The starting design is a nanobody directed at an IS110 family transposase from Snodgrassella communis, possibly a single domain of it. All structures and binding effects described here are inferred by computation rather than observed.

Target sequence: MTYVGIDVSKKTLDCCVLDADNEVYLKVQNSQGGYDELMSLLVLYDDVHVCLEATGSYWQSLVEFLAANDVRVSVENPAKIHYFAKASMLRMKSDKRDALLIADYCKAMVKRPRLLLWH

Starting nanobody: QVQLVETGGGLVQAGGSLRLSCAASGSSVSNLVLGWFRQAPGKEREFVATISSNGLYTYYADSVKGRFTISRDNGKNMVYLQMHSLKPEDTAIYYCAARRGPLSIRPSSYRYWGQGTQVTVSS

Residues are numbered sequentially along each chain, not by an antibody scheme. The binder meets two target helices and the loops that follow them. From CDR2, Tyr57 lies against the target's Phe65, Ala68 and Asn69, and Tyr59 against Ser40 and Val43. From CDR3, Pro102 rests on the target's Asp70 and Val71, Leu103 reaches Met39, and Ile105 covers Val43 and Leu44. The binder's Arg99 and Arg106 form salt bridges with Asp47 and Asp46, respectively.

Asparagine in place of Ser52, with serine in place of Asn54, is predicted to benefit binding. A hydrogen bond to the backbone of the target's Ala68 passes from binder position 54 to position 52, which previously had no steady contact. The amide may be better placed there, although the mutations are not tested separately. This design becomes the parent for the next step.

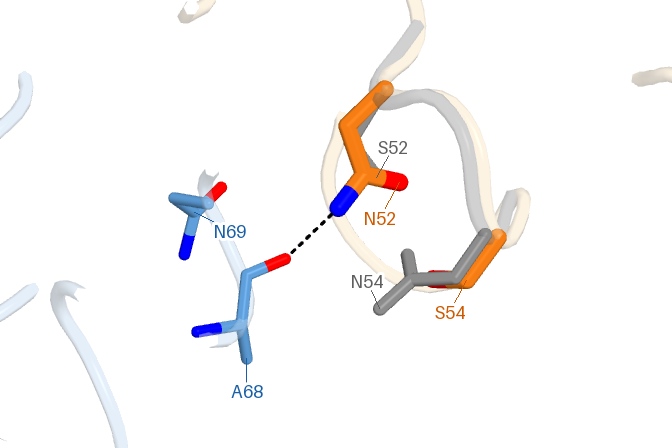
Asparagine in place of Ser52 and serine in place of Asn54, near the target's Ala68 and Asn69, with old side chains gray, new ones orange and target residues blue. Each close-up shows one of several predicted models, with close polar atoms joined by dashes; the description keeps to bonds found in a majority of the models.

Given methionine in place of Ser104 and tyrosine in place of Arg106, the binder is expected to bind far worse. No reliable pose emerges. Arg106 lay along the target's Leu44, Tyr45 and Asp46, pairing with the last in a way neutral tyrosine cannot. Methionine may also crowd the spot where Ser104 grazed Val43 and Tyr45. The parent stands.

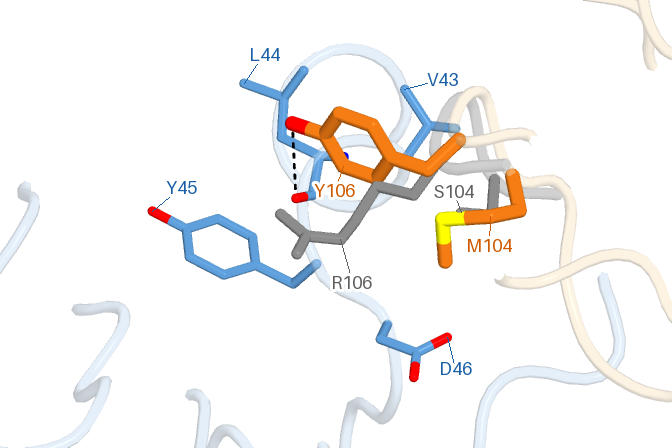
Methionine in place of Ser104 and tyrosine in place of Arg106, beside the target's Val43 to Asp46.

Serine in place of Asn31, with lysine in place of Arg99, is predicted to stabilize the complex. Binder position 31, in CDR1, makes no steady contact either way. Lys99 only brushes the target's Asp46, whose backbone Arg99 had hydrogen-bonded. The binder's Ser109 loses its bond to Asp46, while Ser104 gains one to the backbone of Val43. This exchange does not clearly explain the gain. Both mutations are carried forward.

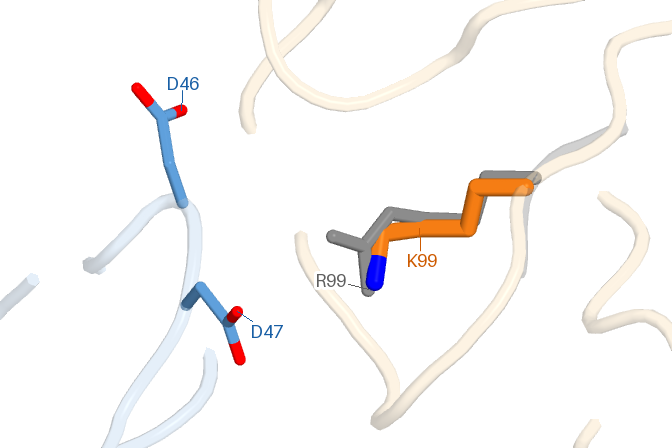
Lysine in place of Arg99, near the target's Asp46 and Asp47.

With valine in place of Leu103 and threonine in place of Ser109, predicted affinity is reduced. The shorter valine touches the target's Val43 instead of Met39, while threonine keeps the contact with Asp46. In CDR2, Tyr57 picks up Met39 but leaves Phe65 and Asn69, and Asn52 loses its bond to Ala68, suggesting that the two binder loops depend on each other. The parent is kept.

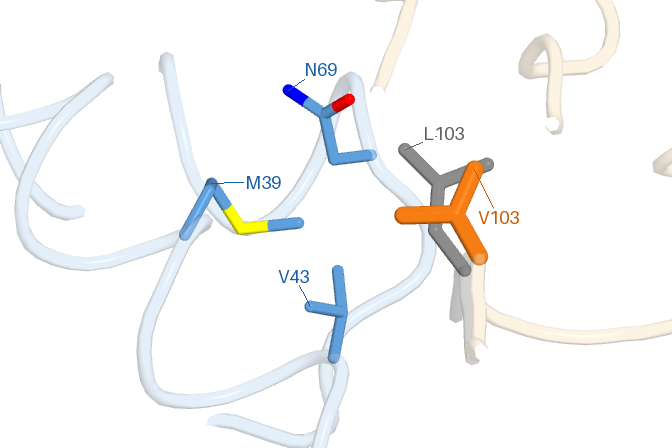
Valine in place of Leu103, with the target's Met39, Val43 and Asn69.

Threonine in place of Asn52, with asparagine in place of Ser104, sends predicted affinity sharply down. Thr52 touches the target's Asn69 but lacks the parent's hydrogen bonds to it and to Ala68. Ser104 had bonded to the backbone of both Val43 and Tyr45; asparagine keeps Tyr45 and trades Val43 for Asp46. The binder's Arg106 gains a bond to the Leu44 backbone but loses its close fit along that stretch. Polarity alone seems insufficient without the right reach, and the pair is dropped.

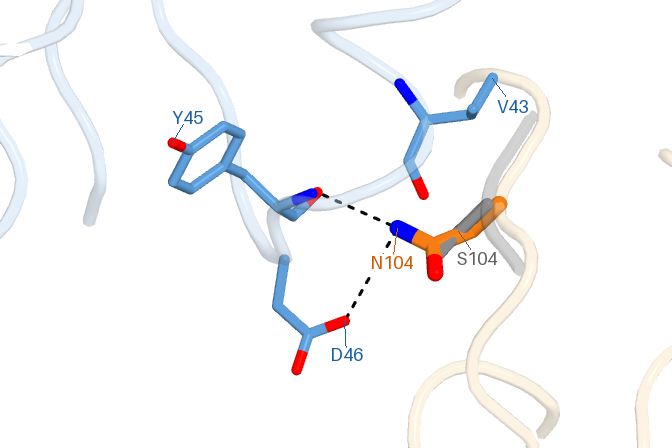
Asparagine in place of Ser104, beside the target's Val43, Tyr45 and Asp46.

Isoleucine in place of Leu103, with leucine in place of Ile105, is computed to be detrimental to binding. Ile103 moves from the target's Met39 to Val43, as valine did. Leu105 preserves the main-chain hydrogen bond with Val43 but loses Leu44. Since these residues are isomers, the result points to side-chain shape, and a new bond from the binder's Ser109 to the Asp46 backbone does not compensate. The parent stays.

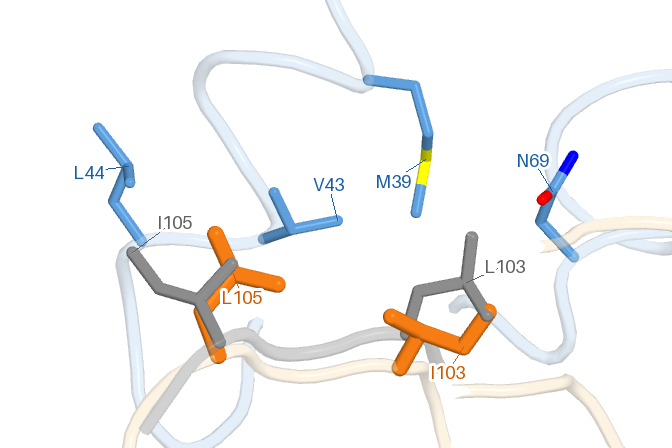
Isoleucine in place of Leu103 and leucine in place of Ile105, with the target's Met39, Val43, Leu44 and Asn69.

If the binder receives serine in place of Asn52 and threonine in place of Ile105, it is predicted to bind worse. Ser52 gives up the hydrogen bonds to the target's Ala68 and Asn69. Thr105 adds one to the Val43 backbone, but it no longer covers Leu44, and the binder's Ser104 loses its own bond to Val43. The hydroxyl appears a poor exchange for nonpolar surface. Neither mutation is retained.

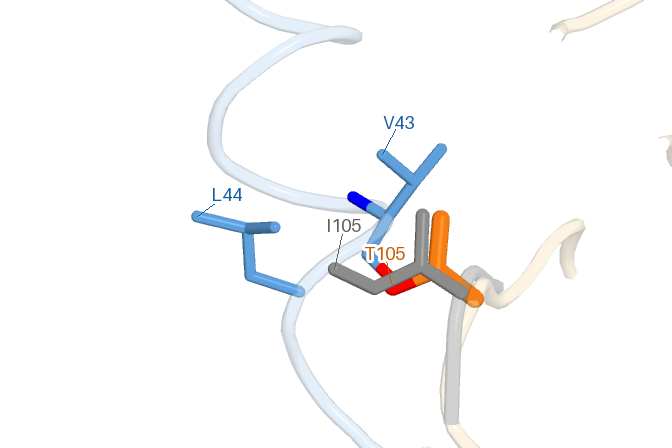
Threonine in place of Ile105, against the target's Val43 and Leu44.

Leucine in place of Tyr59, with arginine in place of Ile105, is expected to destabilize the complex. Leu59 leaves the target's Ser40 and scarcely reaches Val43. Arg105 forms a salt bridge with Asp46 and bonds to the Leu44 backbone, but abandons Val43, and the binder shifts position. The new charge pair apparently cannot repay the lost fit against the helix, so the parent remains.

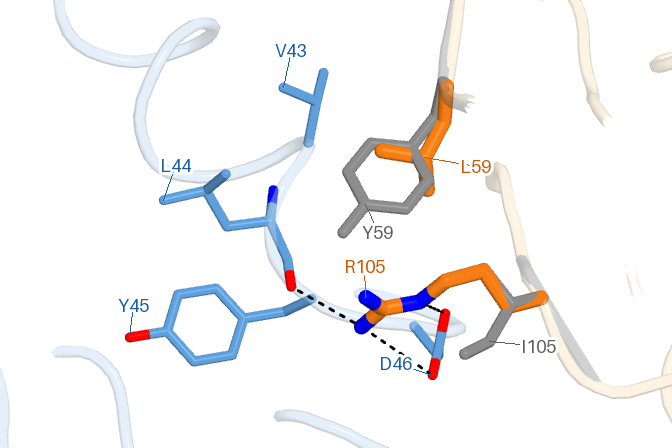
Leucine in place of Tyr59 and arginine in place of Ile105, near the target's Val43 to Asp46, with the old binder laid onto the new pose.

After glycine replaces Tyr59 and leucine replaces Ile105, predicted affinity is greatly reduced. The binder has no dependable placement. Both original side chains covered the target's Val43. Leu105 allowed a pose in an earlier step, so suspicion falls on removing the tyrosine ring, or on the combination. The parent is unchanged.

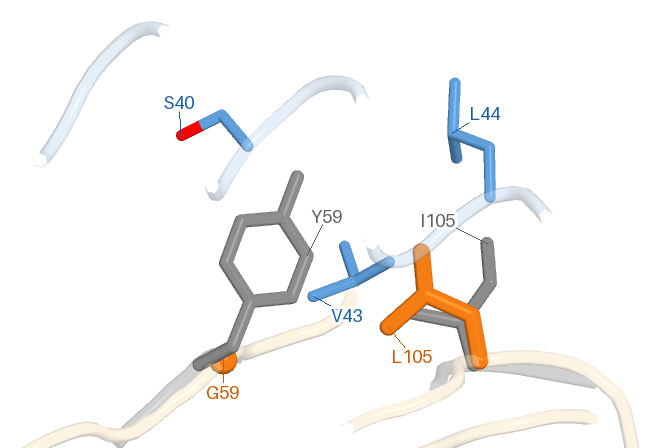
Glycine in place of Tyr59 and leucine in place of Ile105, with the target's Ser40, Val43 and Leu44.

Leucine in place of Gly101, with valine in place of Ser104, brings a steep fall in predicted affinity. Leu101 settles against the target's Asp70, which glycine only skimmed. Val104 touches Asp46 but has no hydroxyl for the backbone of Val43 and Tyr45. The binder's Pro102, Leu103 and Arg106 lose Asp70, Met39 and Leu44, respectively, while some new contacts form nearby. The added bulk probably reseats CDR3, and the pair is discarded.

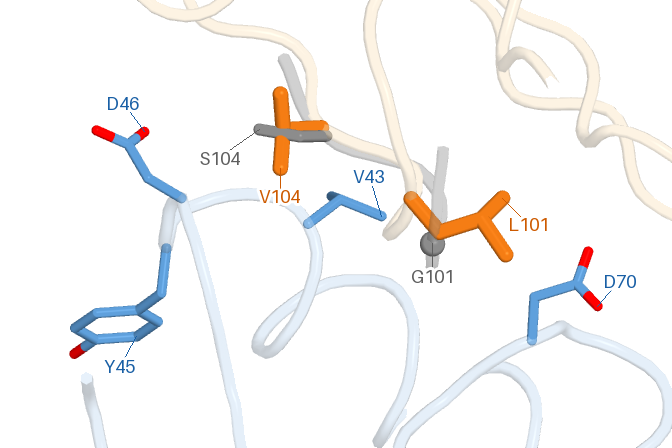
Leucine in place of Gly101 and valine in place of Ser104, with the target's Val43, Tyr45, Asp46 and Asp70.

Glycine in place of Pro102 is predicted to be highly detrimental to binding. This single mutation leaves no credible pose. Proline both rests on the target's Asp70 and Val71 and restricts the binder's backbone, so glycine plausibly costs contact surface and loop rigidity together. Proline stays.

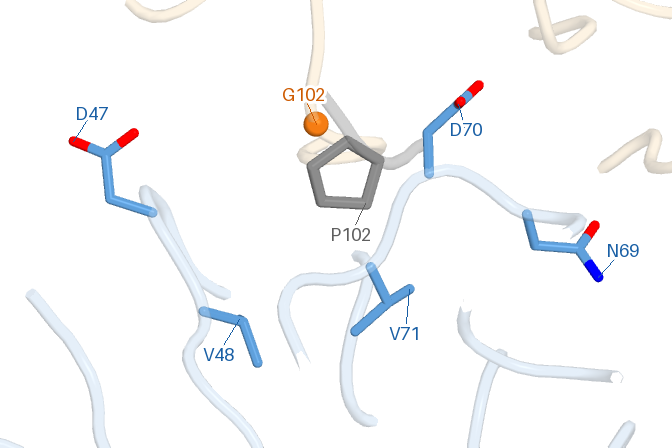
Glycine in place of Pro102, near the target's Asp47, Val48, Asn69, Asp70 and Val71.

Given glutamine in place of Tyr59, the binder is expected to bind worse. Glutamine still meets the target's Val43 but not Ser40. As the only mutation here, it suggests that a broad ring covers this helix better than a flexible polar chain. Tyrosine is kept.

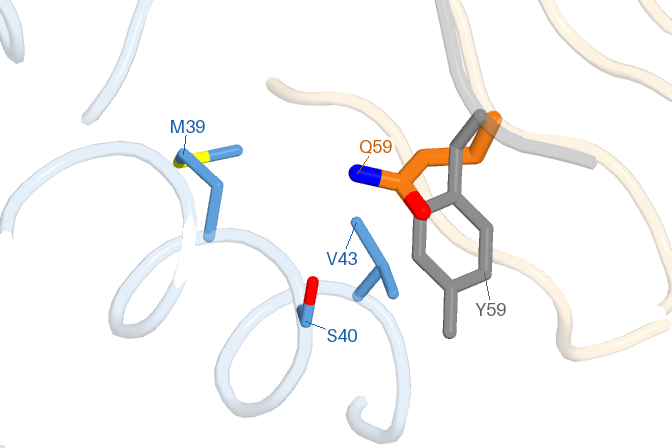
Glutamine in place of Tyr59, facing the target's Met39, Ser40 and Val43.

Leucine in place of Ser104, with serine in place of Ile105, is predicted to destabilize the complex severely. The pose becomes too uncertain to interpret. The pair puts a hydrocarbon where a hydroxyl bonded to the target's backbone, and a hydroxyl where a hydrocarbon covered Val43 and Leu44. Either mismatch could be responsible, and the parent stands.

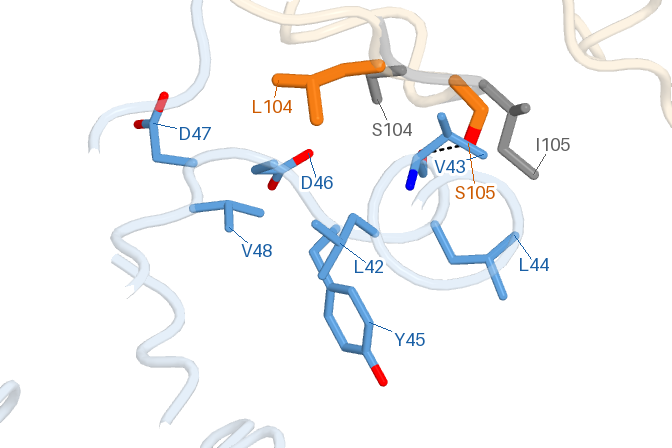
Leucine in place of Ser104 and serine in place of Ile105, along the target's Leu42 to Val48.

With valine in place of Ile105 and phenylalanine in place of Ser109, predicted affinity is reduced. Valine, one carbon shorter, holds the target's Val43 but misses Leu44. Phe109 adds contact with Tyr45, which the binder's Ser104 and Arg106 both lose, perhaps displaced by the ring. Even with a new salt bridge from the binder's Lys99 to Asp46, the pair is not adopted.

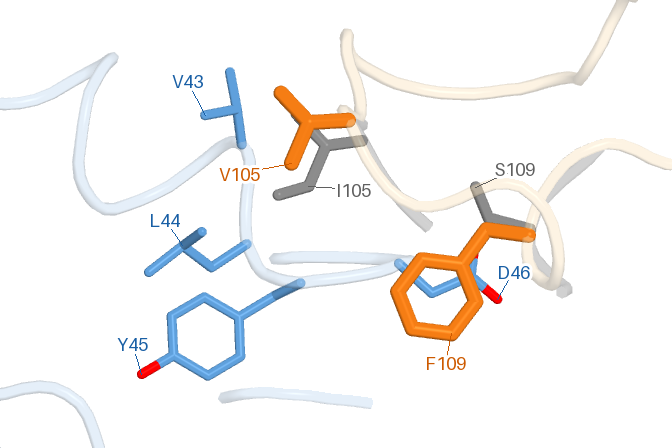
Valine in place of Ile105 and phenylalanine in place of Ser109, beside the target's Val43 to Asp46.

Alanine in place of Thr58 sends predicted affinity up. Neither side chain makes steady contact with the target. The neighboring binder residue Tyr57, however, gains a hydrogen bond to Asp36 and lies against both Asp36 and Met39. Removing a branched side chain may let CDR2 present this ring more favorably. The mutation is kept.

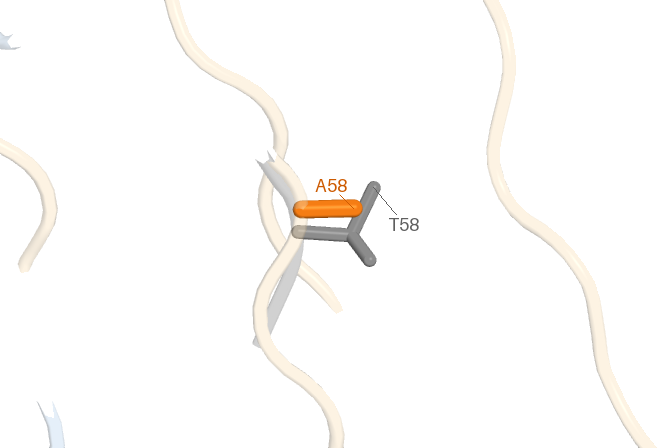
Alanine in place of Thr58, with no target residue close enough to be drawn.

This design is the best of the run, with a confidently modelled interface and a far better predicted outcome than the start. It carries Ser31, Asn52, Ser54, Ala58 and Lys99.

Final nanobody: QVQLVETGGGLVQAGGSLRLSCAASGSSVSSLVLGWFRQAPGKEREFVATINSSGLYAYYADSVKGRFTISRDNGKNMVYLQMHSLKPEDTAIYYCAAKRGPLSIRPSSYRYWGQGTQVTVSS

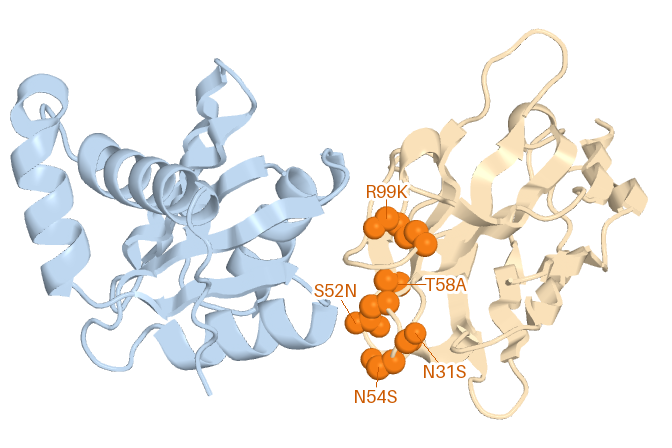
The whole final complex, with the target pale blue, the binder pale orange and side chains that differ from the start as orange spheres.

For this target, the predictions favor aromatic rings at binder positions 57 and 59, the first spanning Asp36, Met39, Phe65 and Asn69 and the second covering Ser40 and Val43. Beside them, Asn52 and Ser53 supply hydrogen bonds to the target's Asn69 and Asp70, and alanine is preferred to threonine at 58. In CDR3 they favor a rigid proline at 102 against Asp47 and Val71, a small hydroxyl at 104 for the backbone of Val43 and Tyr45, isoleucine at 105 to cover both Val43 and Leu44, and arginine at 106 to pair with Asp46. Leu103 is also best left alone, although its Met39 contact is absent from the final model.

The predictions disfavor glycine at 102, smaller side chains at 59, larger ones at 104, and trading the nonpolar fit at 105 for extra polar contacts. The evidence is most direct at positions 58, 59 and 102, where mutations are tested alone; elsewhere it rests on paired mutations and modelled contacts.